# Editing a minibinder against a DUF1876 domain-containing protein

The target is a DUF1876 domain-containing protein.

Target sequence: MIATEEWSVTIYIDEREDRTHAEARLHRQHQPEVRANGLARRNPQDSNVPRIGAELAASRALSQLAHQLLDDSIADVEQATGEPAYFHG

Starting binder: SEIKKKYNRLEQKYDNQIKETAEEWKNASPDEYQSAMLKKFDKVIFKLADRLYNAKEKEEIKLAIKLIKKFQKKRQAVINDYESQ

Structure prediction before any mutation:
């Protein structure tokens, strides 16, 4: 058995009449909690199936969390090289 | 440099792919449009991440990071637009 690190993600779902909001919270040992959010708006002309909105919002929250982790990895690379890349949009 | 020229071509290629996706899905529902655009951005961004973590030279590392951040910012603009509706 190689020593491993355990991470956990909890997703909180908040369903409203016209939208579903999801918040994913990542807990890693010895690091601050990361939070990421996703939103699914209900098209008034579509069928209203609440579980689909939760799945979409959760999927979007998890996608945002993945990008936060990528940002952390990039920041670590930047610190190791000593020169952050410039960006403007 | 040859690395700079390579990354200029990658940037143009990926900019064009993003524009093509936006045009393809411009008449879709907001949910479908966001889903298609985020899927394309993620494909581009994670291809650049693969290049970053295989890069051997500091110039390439810097250029890969710059492009990743550019496309992440554009990706976030799509999310912000969807959420403001």
């Amino acid at each position: 058995m190689i020593a491993t690190e355990e991470w956990s993600v909890t997703i909180y779902i908040d369903e409203r009449e016209d939208r579903t909001h999801a918040e994913a919270r990542l807990h890693r040992q010895h690091q601050p909690e990361v939070r990421a959010n996703g939103l699914a708006r209900r098209n008034p002309q579509d069928s209203n199936v609440p579980r689909i909105g939760a799945e979409l919002a959760a999927s979007r929250a998890l996608s945002q969390l993945a990008h936060q982790l990528l940002d952390d990895s990039i920041a670590d690379v930047e610190q190791a090289t000593g020169e952050p890349a410039y960006f403007h949009g | 440099s040859e690395i700079k020229k390579k990354y200029n071509r990658l940037e143009q290629k990926y900019d064009n792919q993003i524009k093509e996706t936006a045009e393809e899905w411009k008449n879709a529902s907001p949910d479908e449009y966001q889903s298609a655009m985020l899927k394309k951005f993620d494909k581009v961004i994670f291809k650049l991440a693969d290049r970053l973590y295989n890069a051997k030279e500091k110039e390439e590392i810097k250029l890969a990071i710059k492009l990743i951040k550019k496309f992440q910012k554009k990706r976030q603009a799509v999310i912000n637009d969807y959420e403001s509706q």

All structures and outcomes here come from comparing computed predictions, and nothing was measured.

## Around the target's Arg41 and Arg60

Step 1 is E83D, at the end of the binder's helix 3, where Glu83 rests against the target's Leu39 and hydrogen-bonds to its Arg41 through the backbone. Predicted affinity is about unchanged, so the starting design stays. Asp83 keeps both contacts, which suggests the extra reach of glutamate isn't needed.

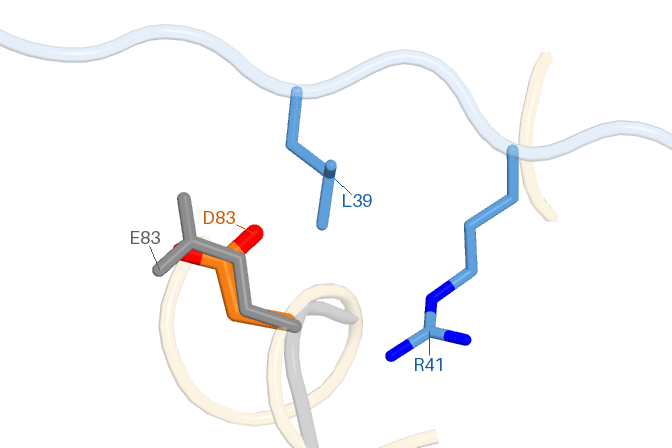
E83D beside the target's Leu39 and Arg41, with the old side chain in gray, the new one in orange and target residues in blue. In every panel, a dashed line is a polar contact in that particular model; some don't hold up in repeat predictions, and the text doesn't count them.

Step 2 is D31N, in helix 2. Asp31 makes a salt bridge and a backbone hydrogen bond with the target's Arg60. The variant's predicted affinity comes out ahead, making it the best design so far. Asn31 gives up the salt bridge but still hydrogen-bonds to Arg60, adds bonds to the target's Asp46 and Arg41 backbone, and leans on Leu56. An amide can donate as well as accept hydrogen bonds, so it probably suits a site with an acid next to a base.

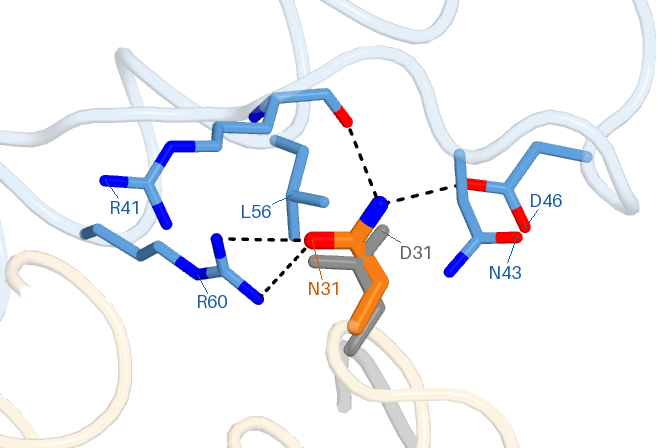
D31N among the target's Arg41, Asn43, Asp46, Leu56 and Arg60.

## Helix 3 and the loop before helix 2

Step 3 is S29G/I65L/R75L. The binder's loop residue Ser29 grazes the target's Asn43, Gln45 and Asp46. In helix 3, Ile65 lies against the target's Ile74 and Glu78, and Arg75 hydrogen-bonds to Ser63, Gln64 and His67. The change is predicted to hurt binding badly. Gly29 only brushes Asn43, Leu65 keeps the old packing, and Leu75 touches His67 with no hydrogen bonds. Losing the arginine's network is the likeliest cause, though the edits aren't separated.

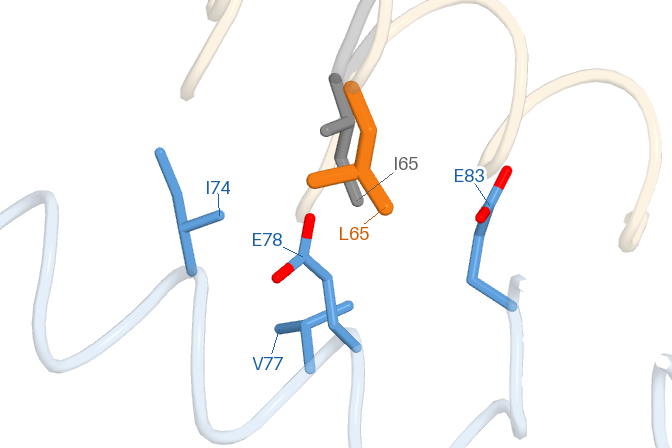
I65L with the target's Ile74, Val77, Glu78 and Glu83.

Step 4 is I68S. The binder's Ile68 sits against the target's Ile74. Introducing serine sharply decreases predicted affinity. Ser68 hardly reaches Ile74, and the binder's Gln72 loses its bond to the target's His67. Helix 2 picks up some packing, but that apparently can't make up for a small polar group facing a hydrophobic patch.

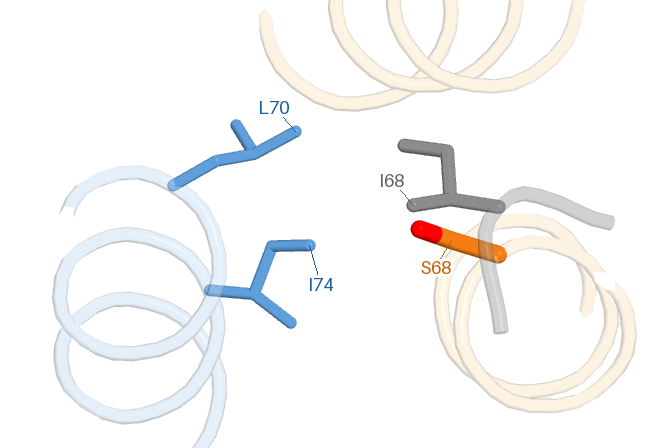
I68S facing the target's Leu70 and Ile74.

Step 5 is S29V/I61L/E83Y. The binder's Ser29 skims the target's Asn43 loop, Ile61 lightly touches Val77 and Thr81, and Glu83 meets Leu39 and Arg41. Swapped in, these edits severely impair predicted binding. The variant can't be placed reliably on the target, so there are no contacts to explain the result.

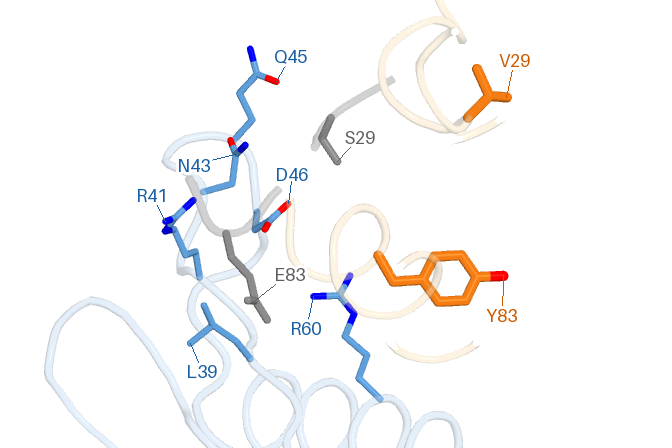
S29V and E83Y laid onto the earlier design's pose, near the target's Leu39, Arg41, Asn43, Gln45, Asp46 and Arg60.

## Either side of the target's Arg60

Step 6 is Y82F, late in helix 3. Tyr82 hydrogen-bonds to the target's Arg41 backbone and Arg60, and also lies against Arg60. With this edit, binding is expected to be reduced. Phe82 contacts both arginines but bonds to neither, which points to the hydroxyl as a useful anchor.

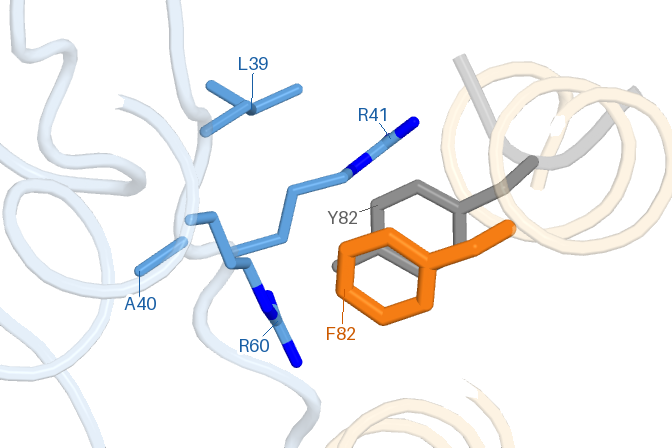
Y82F by the target's Leu39, Ala40, Arg41 and Arg60.

Step 7 is Q34L, in helix 2, where Gln34 rests on the target's Arg60. Predicted affinity improves, and Q34L joins D31N in the best design so far. Leu34 keeps that contact, and the binder's Tyr82 now also leans on the target's Arg41. Arginine has a hydrocarbon stem, and leucine plausibly covers it better than a polar side chain does.

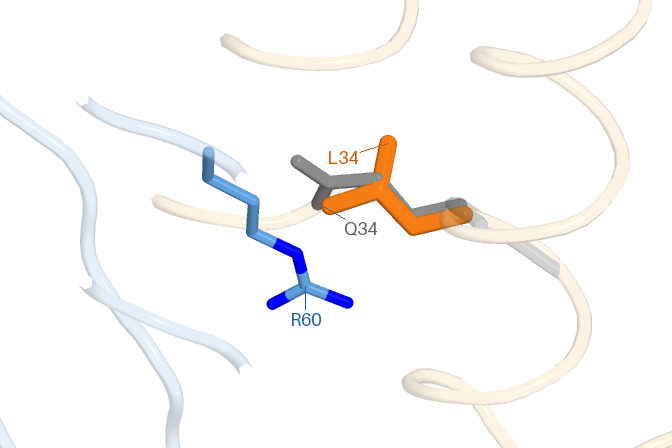
Q34L against the target's Arg60.

## Along the target's His67 helix

Step 8 is L38Y/Q72L/Q85T. The binder's Leu38 brushes the target's Arg60, Gln72 hydrogen-bonds to His67 and Asp71, and the terminal Gln85 makes a backbone bond with Arg41. The variant's predicted affinity comes out far behind. Tyr38 presses on Arg60 and Ser63, and Thr85 bonds to Arg41, but Leu72 only touches His67. The binder's Arg75 also loses its His67 bond, and Phe46 shifts from Leu70 to His67. Stripping polar partners from the histidine may be the cost, though the bulky tyrosine could contribute.

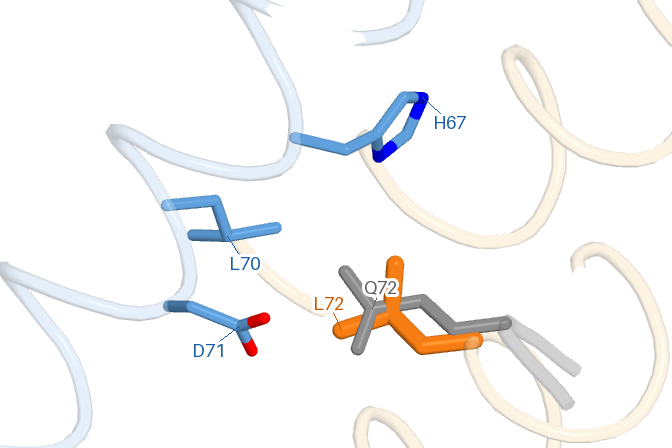
Q72L near the target's His67, Leu70 and Asp71.

Step 9 is N31H/I45F/F46Q, all in helix 2. Asn31 holds its network with the target's Arg41, Asp46 and Arg60, Ile45 sits on His67, and Phe46 covers Leu70. The change is predicted to hurt binding a great deal. His31 retains only the backbone bond to Arg60, Phe45 still meets His67, and Gln46 finds no lasting partner. The binder's Asp42 also loses its bonds to the target's Ser63 and His67. Any of these losses could matter.

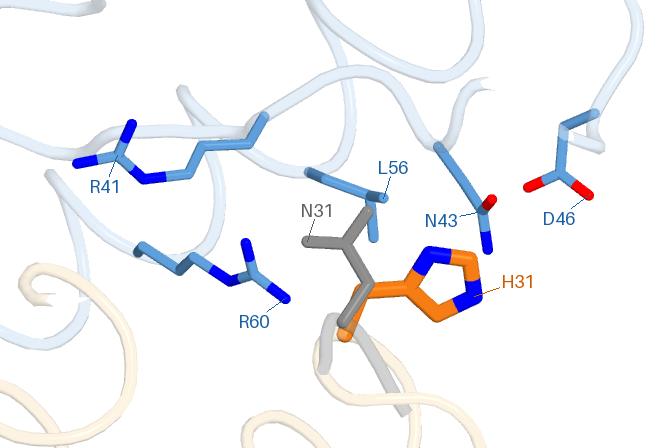
N31H amid the target's Arg41, Asn43, Asp46, Leu56 and Arg60.

## The edges of the interface

Step 10 tries E83D again, now with Asn31 and Leu34 in place. The binder's Glu83 here just rests on the target's Leu39. The edit leaves predicted affinity about the same and isn't kept. Asp83 holds that contact, so either acid seems to serve.

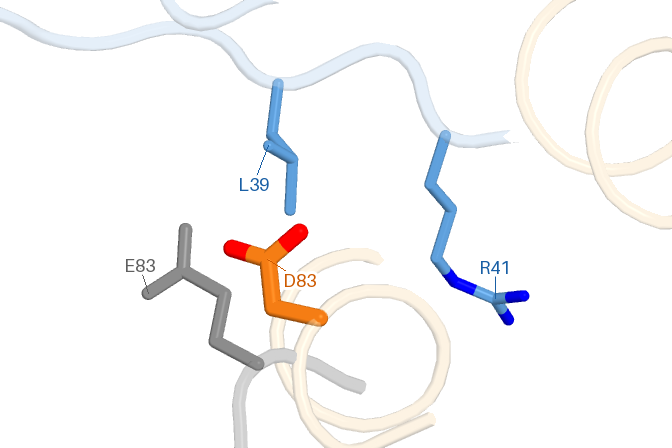
E83D next to the target's Leu39 and Arg41.

Step 11 is K66R, in helix 3, where Lys66 has no consistent target partner. The swap does not appreciably alter predicted binding and is left behind. Arg66 finds no partner either, as you might expect from exchanging similar charges outside the interface.

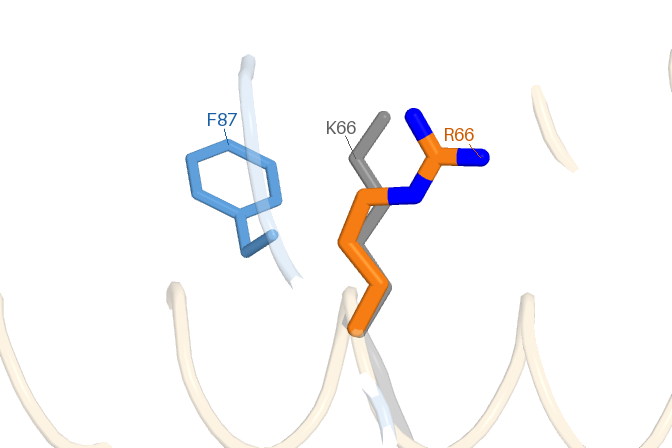
K66R with the target's Phe87.

Step 12 is P30H, at the start of helix 2. Pro30 just grazes the target's Asn43. Binding is expected to be maintained, and the proline stays. His30 makes no lasting contact, and the binder's Tyr82 drops a backbone bond to the target's Arg41, apparently at little cost.

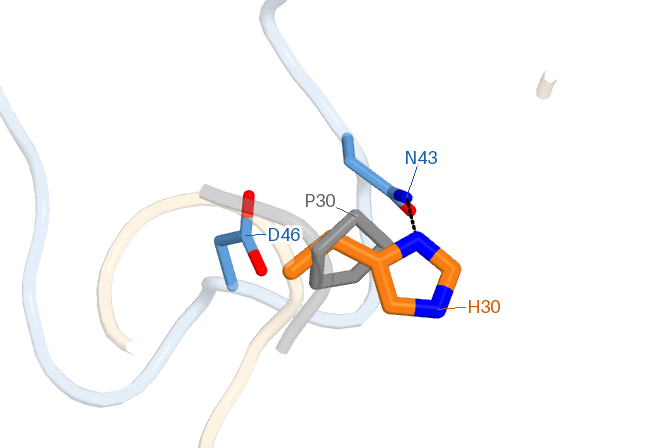
P30H near the target's Asn43 and Asp46.

Step 13 is F46Y/K58E/Q85V. The binder's Phe46 covers the target's Leu70, Lys58 brushes Thr81, and Gln85 has its backbone bond with Arg41. Predicted affinity is roughly unchanged, so none is carried forward. Tyr46 still covers Leu70, Glu58 stays marginal, and Val85 trades the bond for packing on Arg41. Keeping a ring at 46 probably preserves what matters there.

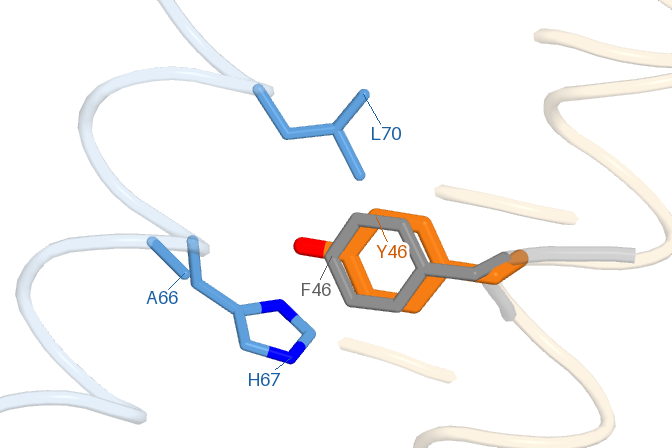
F46Y over the target's Ala66, His67 and Leu70.

## Charged and polar contacts across the site

Step 14 is K6E/N31D/L34E. Lys6, in helix 1, has no regular target contact, while the binder's Asn31 and Leu34 both engage the target's Arg60. The variant's predicted affinity comes out behind. Glu6 stays out of contact. Asp31 and Glu34 each form a salt bridge with Arg60, but the bonds from position 31 to the target's Asp46 and Arg41 vanish, as do the contacts of the binder's Tyr53 with Ser73 and Val77. Together with steps 2 and 7, this suggests that charge pairing is worth less here than the amide network and nonpolar cover.

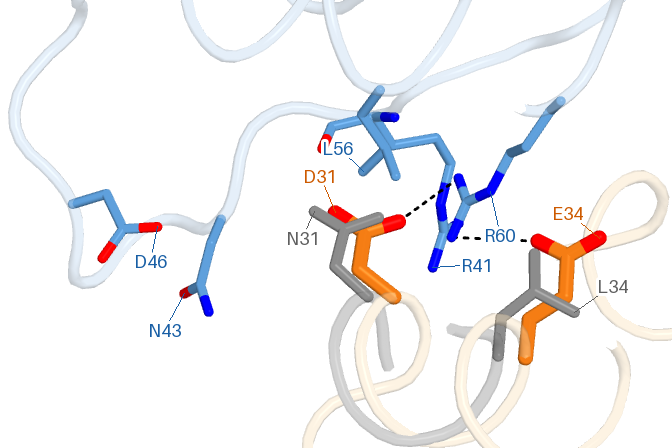
N31D and L34E around the target's Arg41, Asn43, Asp46, Leu56 and Arg60.

Step 15 is L38E/I65L/K69V. The binder's Leu38 skims the target's Arg60, Ile65 lies on Ile74 and Glu78, and Lys69 forms a salt bridge with Glu78. The change is predicted to hurt binding. Glu38 pairs with Arg60 and Leu65 packs as before, but Val69 loses touch with the target, and the binder's Asp42 lets go of Ser63. The new salt bridge may not repay those losses.

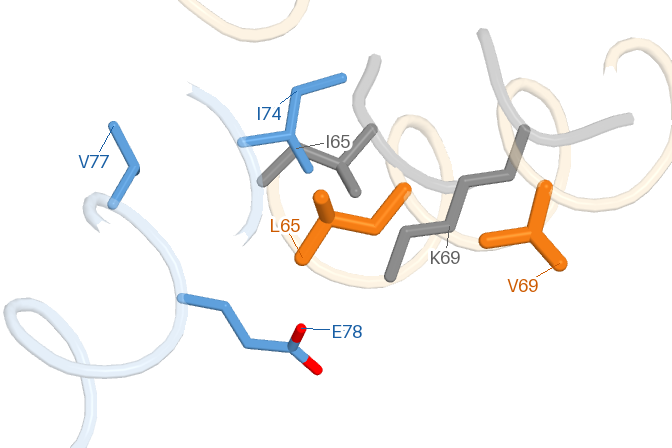
I65L and K69V opposite the target's Ile74, Val77 and Glu78.

Step 16 is S29D/R75E/E83P. The binder's Ser29 grazes the target's Asn43, Arg75 bonds to Ser63, Gln64 and His67, and Glu83 rests on Leu39. Introducing these edits greatly decreases predicted affinity. Asp29 remains marginal, Glu75 bonds only to His67, and Pro83 falls out of contact. The binder's Gln72 and Gln76 lose their bonds to His67 and Gln64, respectively. As in step 3, removing Arg75 is a strong suspect, although proline could also distort the end of the helix.

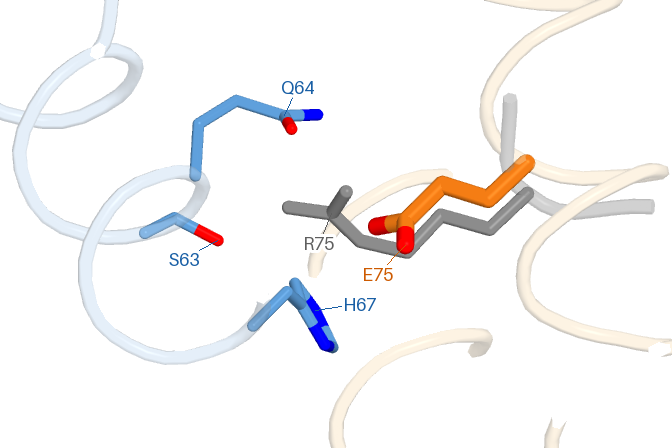
R75E facing the target's Ser63, Gln64 and His67.

Step 17 is Y82T. The binder's Tyr82 lies against the target's Arg41 and hydrogen-bonds to its backbone and to Arg60. The swap impairs predicted binding. Thr82 only brushes Arg41. Phenylalanine kept the ring and threonine keeps a hydroxyl, yet both fall short, so the site probably needs a hydroxyl held at tyrosine's reach.

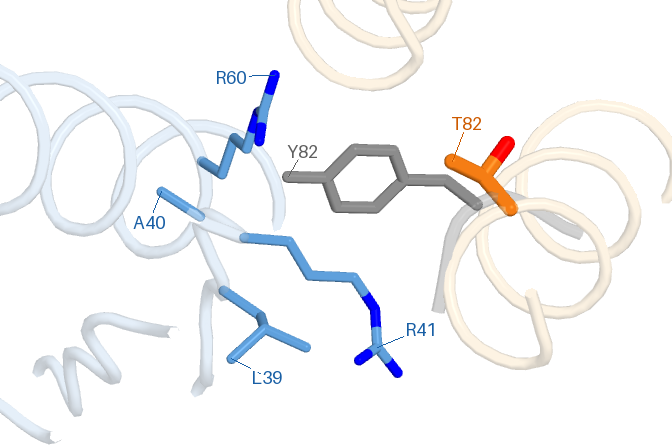
Y82T beside the target's Leu39, Ala40, Arg41 and Arg60.

Step 18 is D42E/S84K/Q85G. Asp42, in helix 2, hydrogen-bonds to the target's Ser63 and His67. At the binder's tail, Ser84 grazes the target's Arg41 and Gln85 makes a backbone bond with it. With these edits, binding is expected to be reduced. Glu42 loses its hydrogen bonds, Lys84 has no stable partner, and Gly85 keeps the backbone bond. The longer acid may overshoot, but it isn't tested alone.

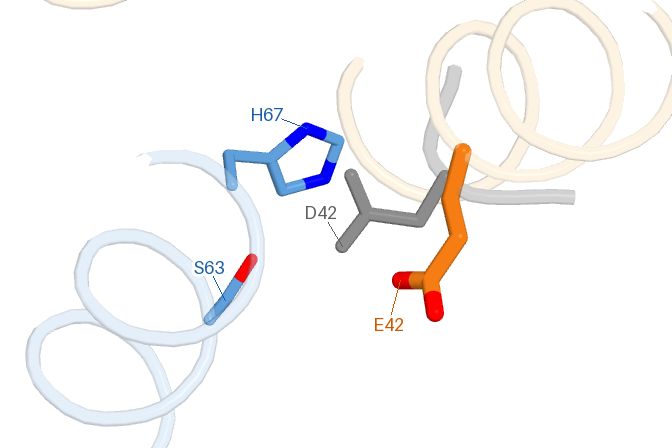
D42E near the target's Ser63 and His67.

Step 19 is I45V/K47S/K62Q. The binder's Ile45 sits on the target's His67, while Lys47 and Lys62 have no regular partners. Predicted affinity improves, and all three edits are kept. Val45 still touches His67, and Ser47 and Gln62 stay out of contact. The binder's Phe46 now spreads onto the target's Ala66 and His67 and Ser35 bonds to Arg60, while Tyr53 leaves Ser73 and Val77. The smaller valine may let helix 2 settle differently, but removing the lysines could also matter.

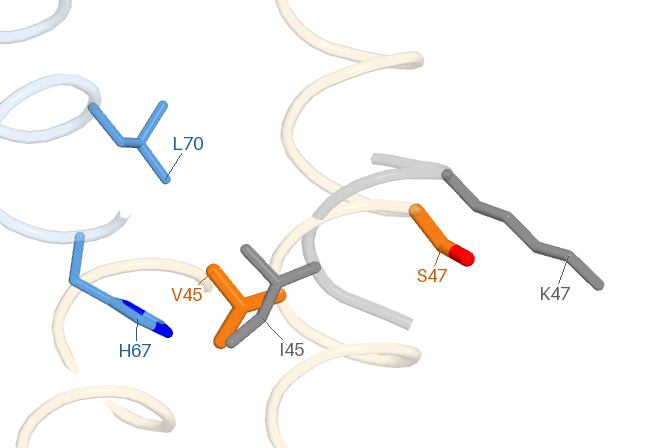
I45V and K47S with the target's His67 and Leu70.

## The whole interface

The best design overall carries D31N/Q34L/I45V/K47S/K62Q. It is predicted to bind far better than the starting design, and its interface is modelled with confidence.

Final binder: SEIKKKYNRLEQKYDNQIKETAEEWKNASPNEYLSAMLKKFDKVVFSLADRLYNAKEKEEIQLAIKLIKKFQKKRQAVINDYESQ

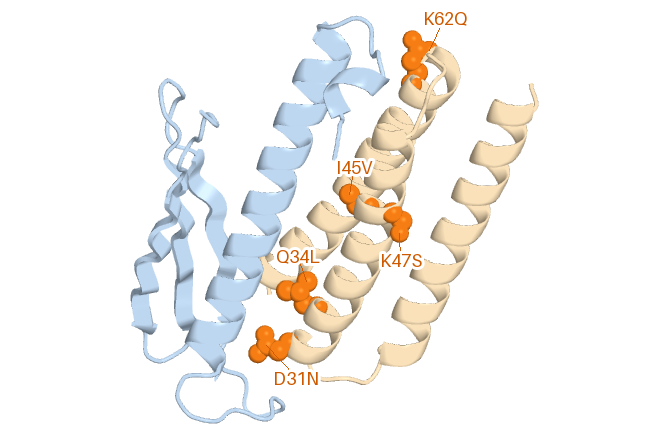
The final complex, with the target in pale blue, the binder in pale orange and side chains that differ from the start as orange spheres.

Around the target's Arg41, Asp46 and Arg60, the predictions favor a binder with a neutral amide at 31, leucine at 34 and tyrosine at 82, each supported by a single edit. Adding acids to pair with Arg60 never comes with a predicted gain.

Along the target's Ser63, Gln64, His67 and Asp71, they favor keeping the binder's Asp42, Gln72 and Arg75 as hydrogen-bond partners, though that evidence comes from combined edits. The target's Leu70 and Ile74 appear to want nonpolar cover, from an aromatic ring at binder position 46 and a sizeable hydrophobe at 68. Val45 beside the target's His67 and Lys69 opposite its Glu78 fit too, although neither is tested alone.

Binder positions 30, 66 and 83 tolerate the single swaps tried. The predictions argue against putting a small polar residue at 68, replacing Tyr82, or giving up the hydrogen bonds around the target's His67.